# Designing a minibinder for a Pop8-like protein, swap by swap

The target is the ribonucleases P/MRP subunit Pop8-like domain-containing protein from Physalacriaceae.

Target sequence: MNTDYHYMRFSVSPKTADALSLRQAIQSALVQTFGIAGGSIYLDILWVVEDGNEMVLRTTKGDSTMIVAAVTSALTPRISLEKESSFLPALCSISAALDEEDI

Starting minibinder: SLSEKEIEEIVAEQEEVASKFLNGELSDKETLKSFNEAGEILPVKDVQDHFSDLFIQLVYEEKTAGPKLKKRIKKLLAILSEFGIKFEREYILN

This is the structural model for those sequences.
């Protein structure tokens, strides 16, 4: 079985710049939604945007739907999927990268 | 961890390839061939993995780069994003 990565960009409200807090929120939602199976899902927060209102994370293609389902719970912070792709460069806004000093 | 000079070399190499792709001077086969030093055509998945890993590396290196290199990295990230959107549309989604 190939390890096929999948990348997701999420909005976060209220702003949460602490990657550990975001990881814990997602993992708690996964365990709450799927039980023990949710606890074993691979996820890697690649970065949090400097303002703390977005994050980019990597998972495997087989697990992405479970992550989306878990985070759609009305929790604090609220985590909403903005875009996903198997190709990470396709997730970034061109105008944000050109006009902002931050990513 | 790479030195600033090593990062500059990576950035210069990838700027040339990505810019040629965006300008239409290279086809996808020529772009794939440029990533394979032996001149072999790479599968779409290998291009996806290469540029995704490069993007992550550049985001991390931009954080600690001096002001001059930081600007170059941000410009390359913008070029890679434009390439990424076009490549995804043409070769991944349809």
């Amino acid at each position: 079985m190939n390890t096929d990565y999948h990348y997701m960009r999420f909005s976060v409200s209220p702003k949460t710049a602490d990657a550990l807090s975001l990881r814990q929120a997602i993992q708690s939602a996964l365990v709450q939604t799927f039980g023990i199976a949710g606890g074993s899902i691979y996820l890697d927060i690649l970065w949090v945007v400097e303002d703390g209102n977005e994050m980019v994370l990597r998972t495997t293609k087989g697990d992405s739907t479970m992550i989306v389902a878990a985070v759609t719970s009305a929790l604090t912070p609220r985590i909403s999927l903005e875009k996903e792709s198997s190709f990470l460069p396709a997730l970034c806004s061109i105008s944000a990268a050109l006009d902002e000093e931050d990513i | 961890s790479l030195s600033e000079k090593e990062i500059e070399e990576i950035v210069a190499e990838q700027e040339e390839v990505a810019s040629k792709f965006l300008n239409g001077e290279l086809s996808d086969k020529e772009t794939l061939k440029s990533f394979n030093e032996a001149g072999e055509i790479l599968p779409v998945k290998d291009v996806q993995d290469h540029f995704s890993d490069l993007f992550i590396q550049l985001v991390y290196e931009e954080k600690t780069a001096g002001p001059k290199l930081k600007k170059r990295i941000k410009k390359l990230l913008a070029i890679l994003s434009e390439f990424g959107i076009k490549f995804e549309r043409e070769y991944i989604l349809n």

All structures here are computed, and every statement about binding is a prediction drawn from a modeled interface, not a measurement.

## 1. G84→V

Swapping G84→V in binder helix 4 sharply reduces predicted binding. The glycine lightly brushes target F87, P89 and A90, whereas the valine design finds no reliable placement on the target. A branched side chain may not fit here, or the backbone may need glycine's flexibility. The starting design remains the template for further swaps.

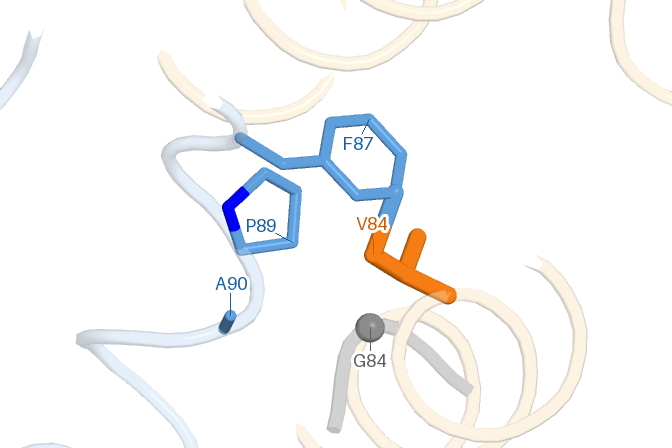
G84→V beside target F87, P89 and A90, with the old residue in gray, the new one in orange and target residues in blue. These views use one predicted model apiece and draw its polar contacts as dashes; the text counts only contacts that most of the models share.

## 2. E62→R

With E62→R in helix 3, predicted binding is essentially unchanged. The glutamate has no lasting target contact, while arginine just reaches the target's acidic D99, E100 and E101. The charges are complementary, but the contact is probably too glancing to matter.

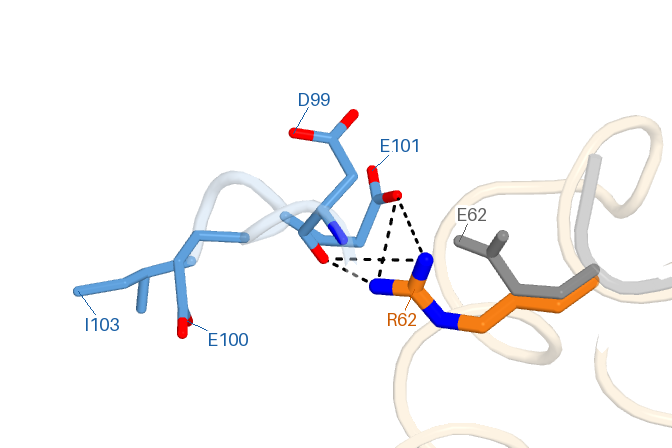
E62→R with target D99, E100, E101 and I103.

## 3. F55→Y

Predicted binding holds steady after F55→Y in helix 3. Either ring nestles against target W47, L88, P89 and C92, so this hydrophobic patch seems to tolerate the added hydroxyl. Binder S81 loses its hydrogen bond to the backbone of target C92, at no evident net cost. The template keeps phenylalanine.

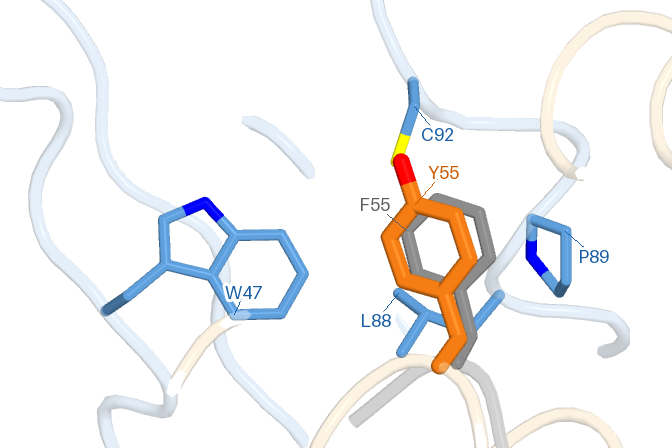
F55→Y among target W47, L88, P89 and C92.

## 4. V11→I

V11→I, in helix 1, improves predicted binding, and this design becomes the template. Neither residue makes sustained contact with the target, so the contacts do not explain the gain. The extra carbon might improve packing within the binder.

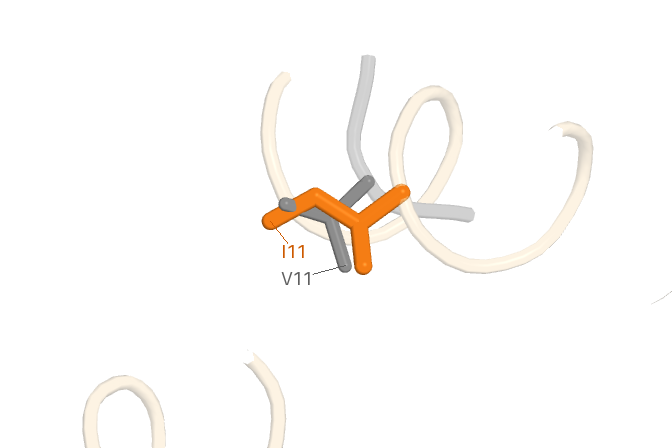
V11→I, with no target residue near enough to show.

## 5. I85→L

The helix 4 swap I85→L leaves predicted binding about the same. Both side chains rest against target A90, suggesting that this small hydrophobic contact is indifferent to where they branch. Isoleucine stays.

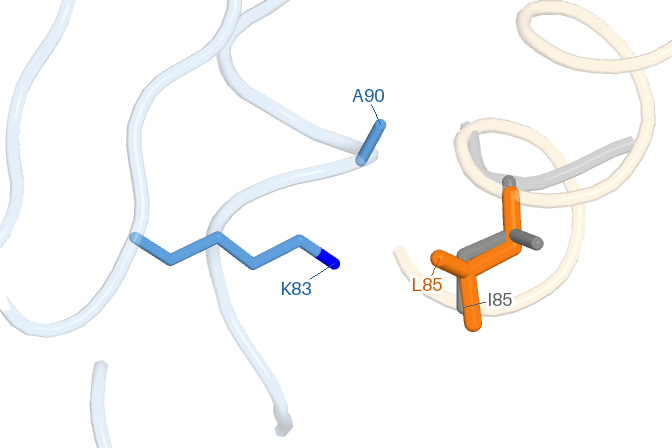
I85→L with target K83 and A90.

## 6. E88→F

Predicted binding falls steeply with E88→F in helix 4. The glutamate hydrogen-bonds to target S85 and lies against target A90; with phenylalanine, the binder's position becomes uncertain. The ring cannot make that hydrogen bond and may also crowd the site.

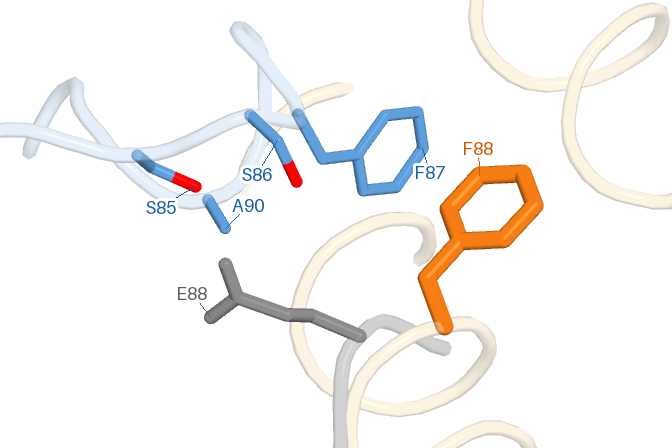
E88→F overlaid on the template's pose, with target S85, S86, F87 and A90.

## 7. L80→F

L80→F in helix 4 makes no appreciable difference to predicted binding. Both residues only graze target P89. Elsewhere, binder F51 gains contact with that proline and binder D53 forms a salt bridge with target R58, while binder Q48 loses a hydrogen bond to the backbone of target S86. These changes may offset one another, and the swap is not kept.

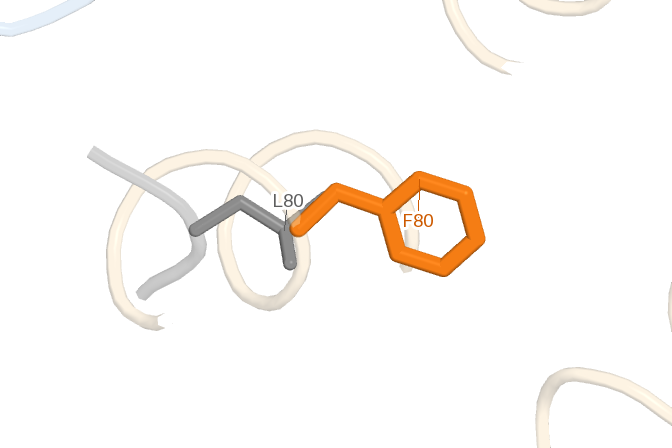
L80→F, with no target residue close enough to draw.

## 8. E88→H

With E88→H, predicted binding is greatly reduced. Histidine skims target S85, S86, F87 and A90, keeping neither glutamate's hydrogen bond to S85 nor its close fit against A90. Polarity alone seems insufficient; glutamate's reach, flexibility or charge may be needed.

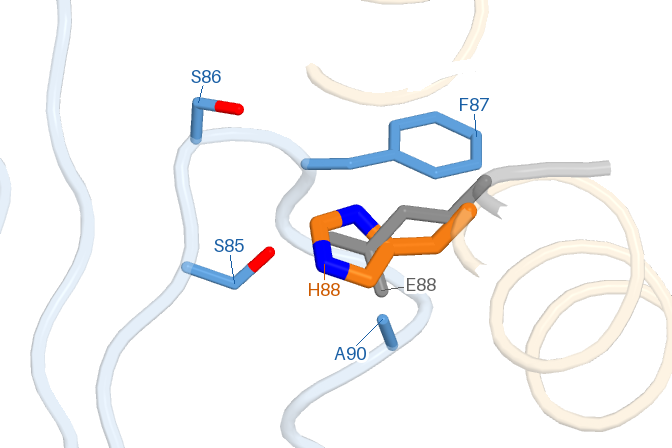
E88→H beside target S85, S86, F87 and A90.

## 9. S81→K

S81→K in helix 4 reduces predicted binding. Serine hydrogen-bonds to the backbone of target C92, while lysine simply leans against that residue. The F55→Y design loses the same bond without a penalty, so lysine's length or positive charge may be the bigger problem.

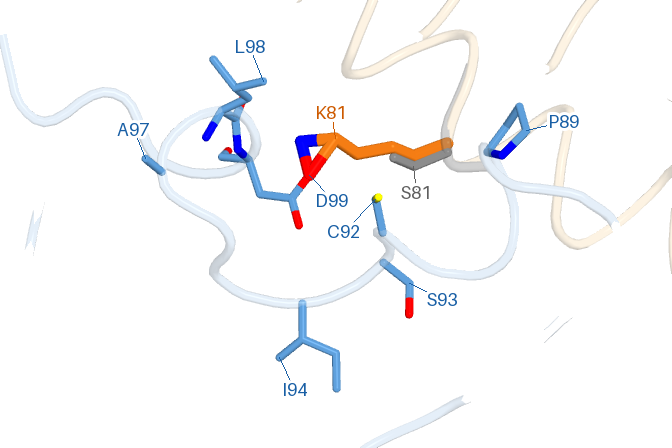
S81→K with nearby target residues, including C92, S93 and I94.

## 10. E88→M

A large reduction in predicted binding follows E88→M, and the design has no dependable bound arrangement. Methionine is flexible and close to glutamate in size, so bulk alone is unlikely to explain the losses here. The missing carboxylate, which hydrogen-bonds to target S85, is the likelier cause.

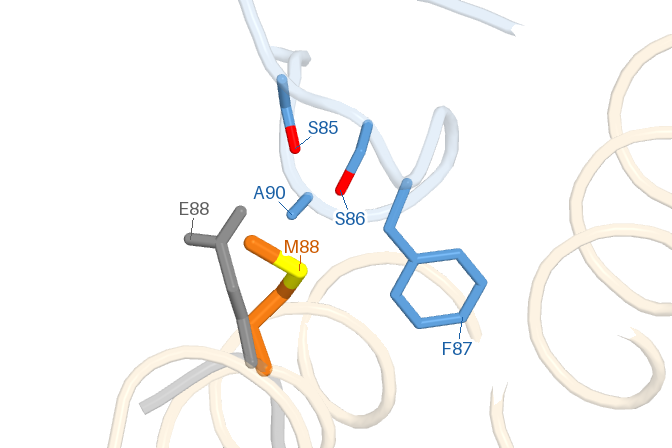
E88→M with target S85, S86, F87 and A90.

## 11. F87→I

The binder swap F87→I, in helix 4, strongly reduces predicted binding. The original ring packs against the target's own F87, but isoleucine makes no stable contact. The binder shifts: its F83 and I92 also lose target F87, and its Q48 loses the bond to the backbone of target S86. The binder's ring appears to hold a whole cluster of contacts together.

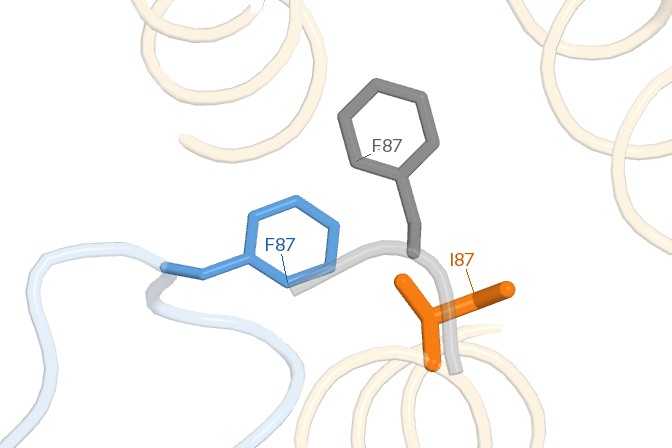
Binder F87→I beside target F87.

## 12. E88→Y

Predicted binding is much reduced by E88→Y. No convincing complex emerges, so tyrosine's hydroxyl apparently cannot stand in for glutamate at target S85. It can form hydrogen bonds, but it is uncharged and sits at the end of a long, rigid group.

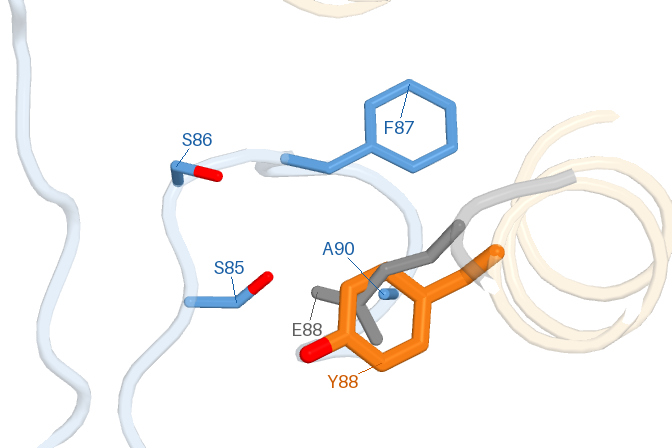
E88→Y with target S85, S86, F87 and A90.

## 13. I85→E

After I85→E, predicted binding is effectively unchanged. Glutamate gives up isoleucine's contact with target A90 to lie against target S93 and hydrogen-bond to it, and binder S81 also gains contact with S93. This looks like an even trade of hydrophobic for polar contact, and the template is retained.

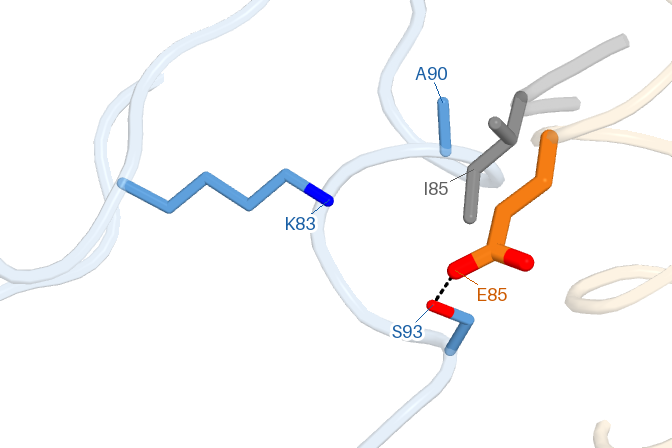
I85→E with target K83, A90 and S93.

## 14. F55→T

Predicted binding drops with F55→T. Phenylalanine spans target W47, L88, P89 and C92, whereas threonine reaches only L88. Binder Y60 also loses its hydrogen bond to the backbone of target L46. Since tyrosine is tolerated, the patch probably favors a broad side chain that can cover it.

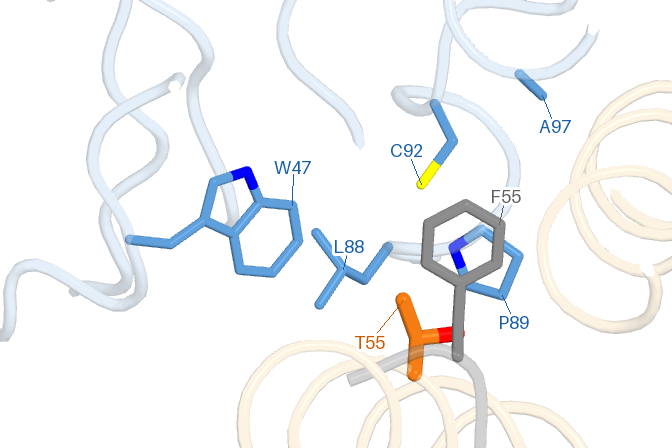
F55→T with target W47, L88, P89, C92 and A97.

## 15. K86→E

With K86→E in helix 4, predicted binding is improved, and the swap joins V11→I in the template. Neither lysine nor glutamate touches the target consistently. Elsewhere, binder V47 gains contact with target F87, while binder Q48 loses its bond to the backbone of target S86. The charge reversal may subtly change how the binder sits, though the contacts do not establish a cause.

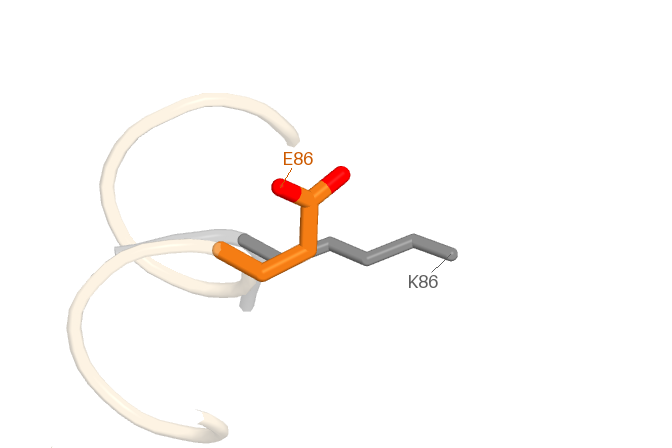
K86→E, with no target residue near enough to show.

## 16. I85→A

I85→A reduces predicted binding relative to the new template. Isoleucine sits snugly against target A90, but alanine only grazes A90 and S93. Binder V47 loses target F87, although binder Q48 regains its bond to the backbone of target S86. Because leucine and glutamate are both tolerated, alanine is probably just too short.

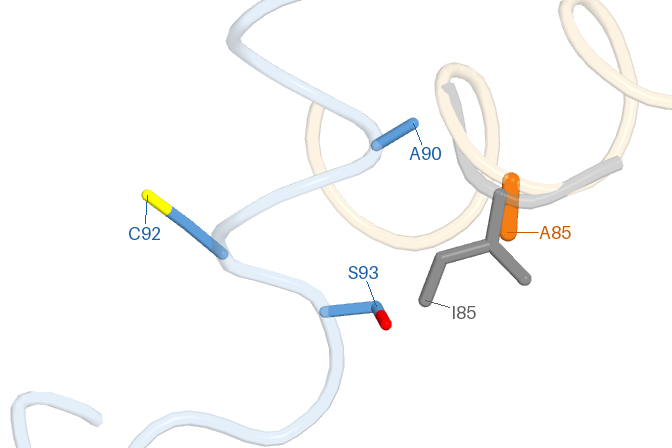
I85→A with target A90, C92 and S93.

## The final design

The best design is V11→I + K86→E, with predicted binding greatly improved over the start and a confidently modeled interface. Neither swapped residue makes steady contact with the target.

Final sequence: SLSEKEIEEIIAEQEEVASKFLNGELSDKETLKSFNEAGEILPVKDVQDHFSDLFIQLVYEEKTAGPKLKKRIKKLLAILSEFGIEFEREYILN

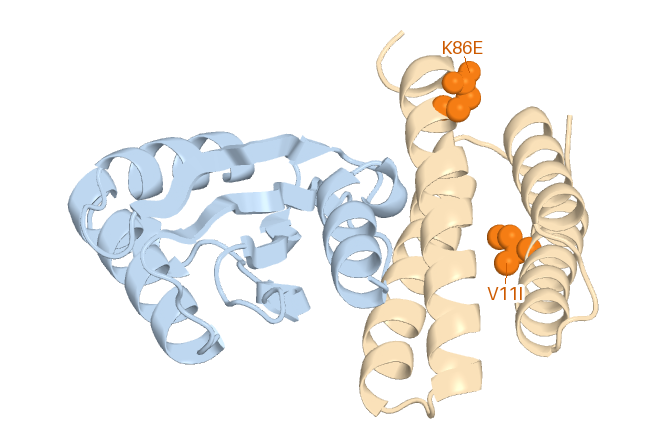
The final complex, with the target in pale blue, the binder in pale orange and the side chains from V11→I + K86→E as orange spheres.

## What this target wants from a binder

The predictions favor a largely hydrophobic enclosure around target F87, built from binder V47, Q48, F51, F83, F87 and I92 in helices 3 and 4. Within it, binder position 87 appears to need its aromatic ring. Binder F55, I56 and V59 cover a second patch that includes target L46, W47, L88 and P89, and either phenylalanine or tyrosine suits binder position 55.

Among the polar contacts, the predictions strongly favor binder E88, which hydrogen-bonds to target S85. The final model also has a salt bridge from binder K45 to target D4, a hydrogen bond from binder Q48 to target S86, and bonds from binder S52 and Y60 to the target backbone at L88 and L46, though no swap tests these directly. Binder position 85 seems to need enough length to reach target A90 or S93, whether hydrophobic or acidic. Outside the direct contacts, binder I11 and E86 are preferred.

On the binder, the predictions argue against valine in place of G84, lysine at 81, small side chains at 55 or 85, isoleucine at 87, and a ring or methionine in place of E88.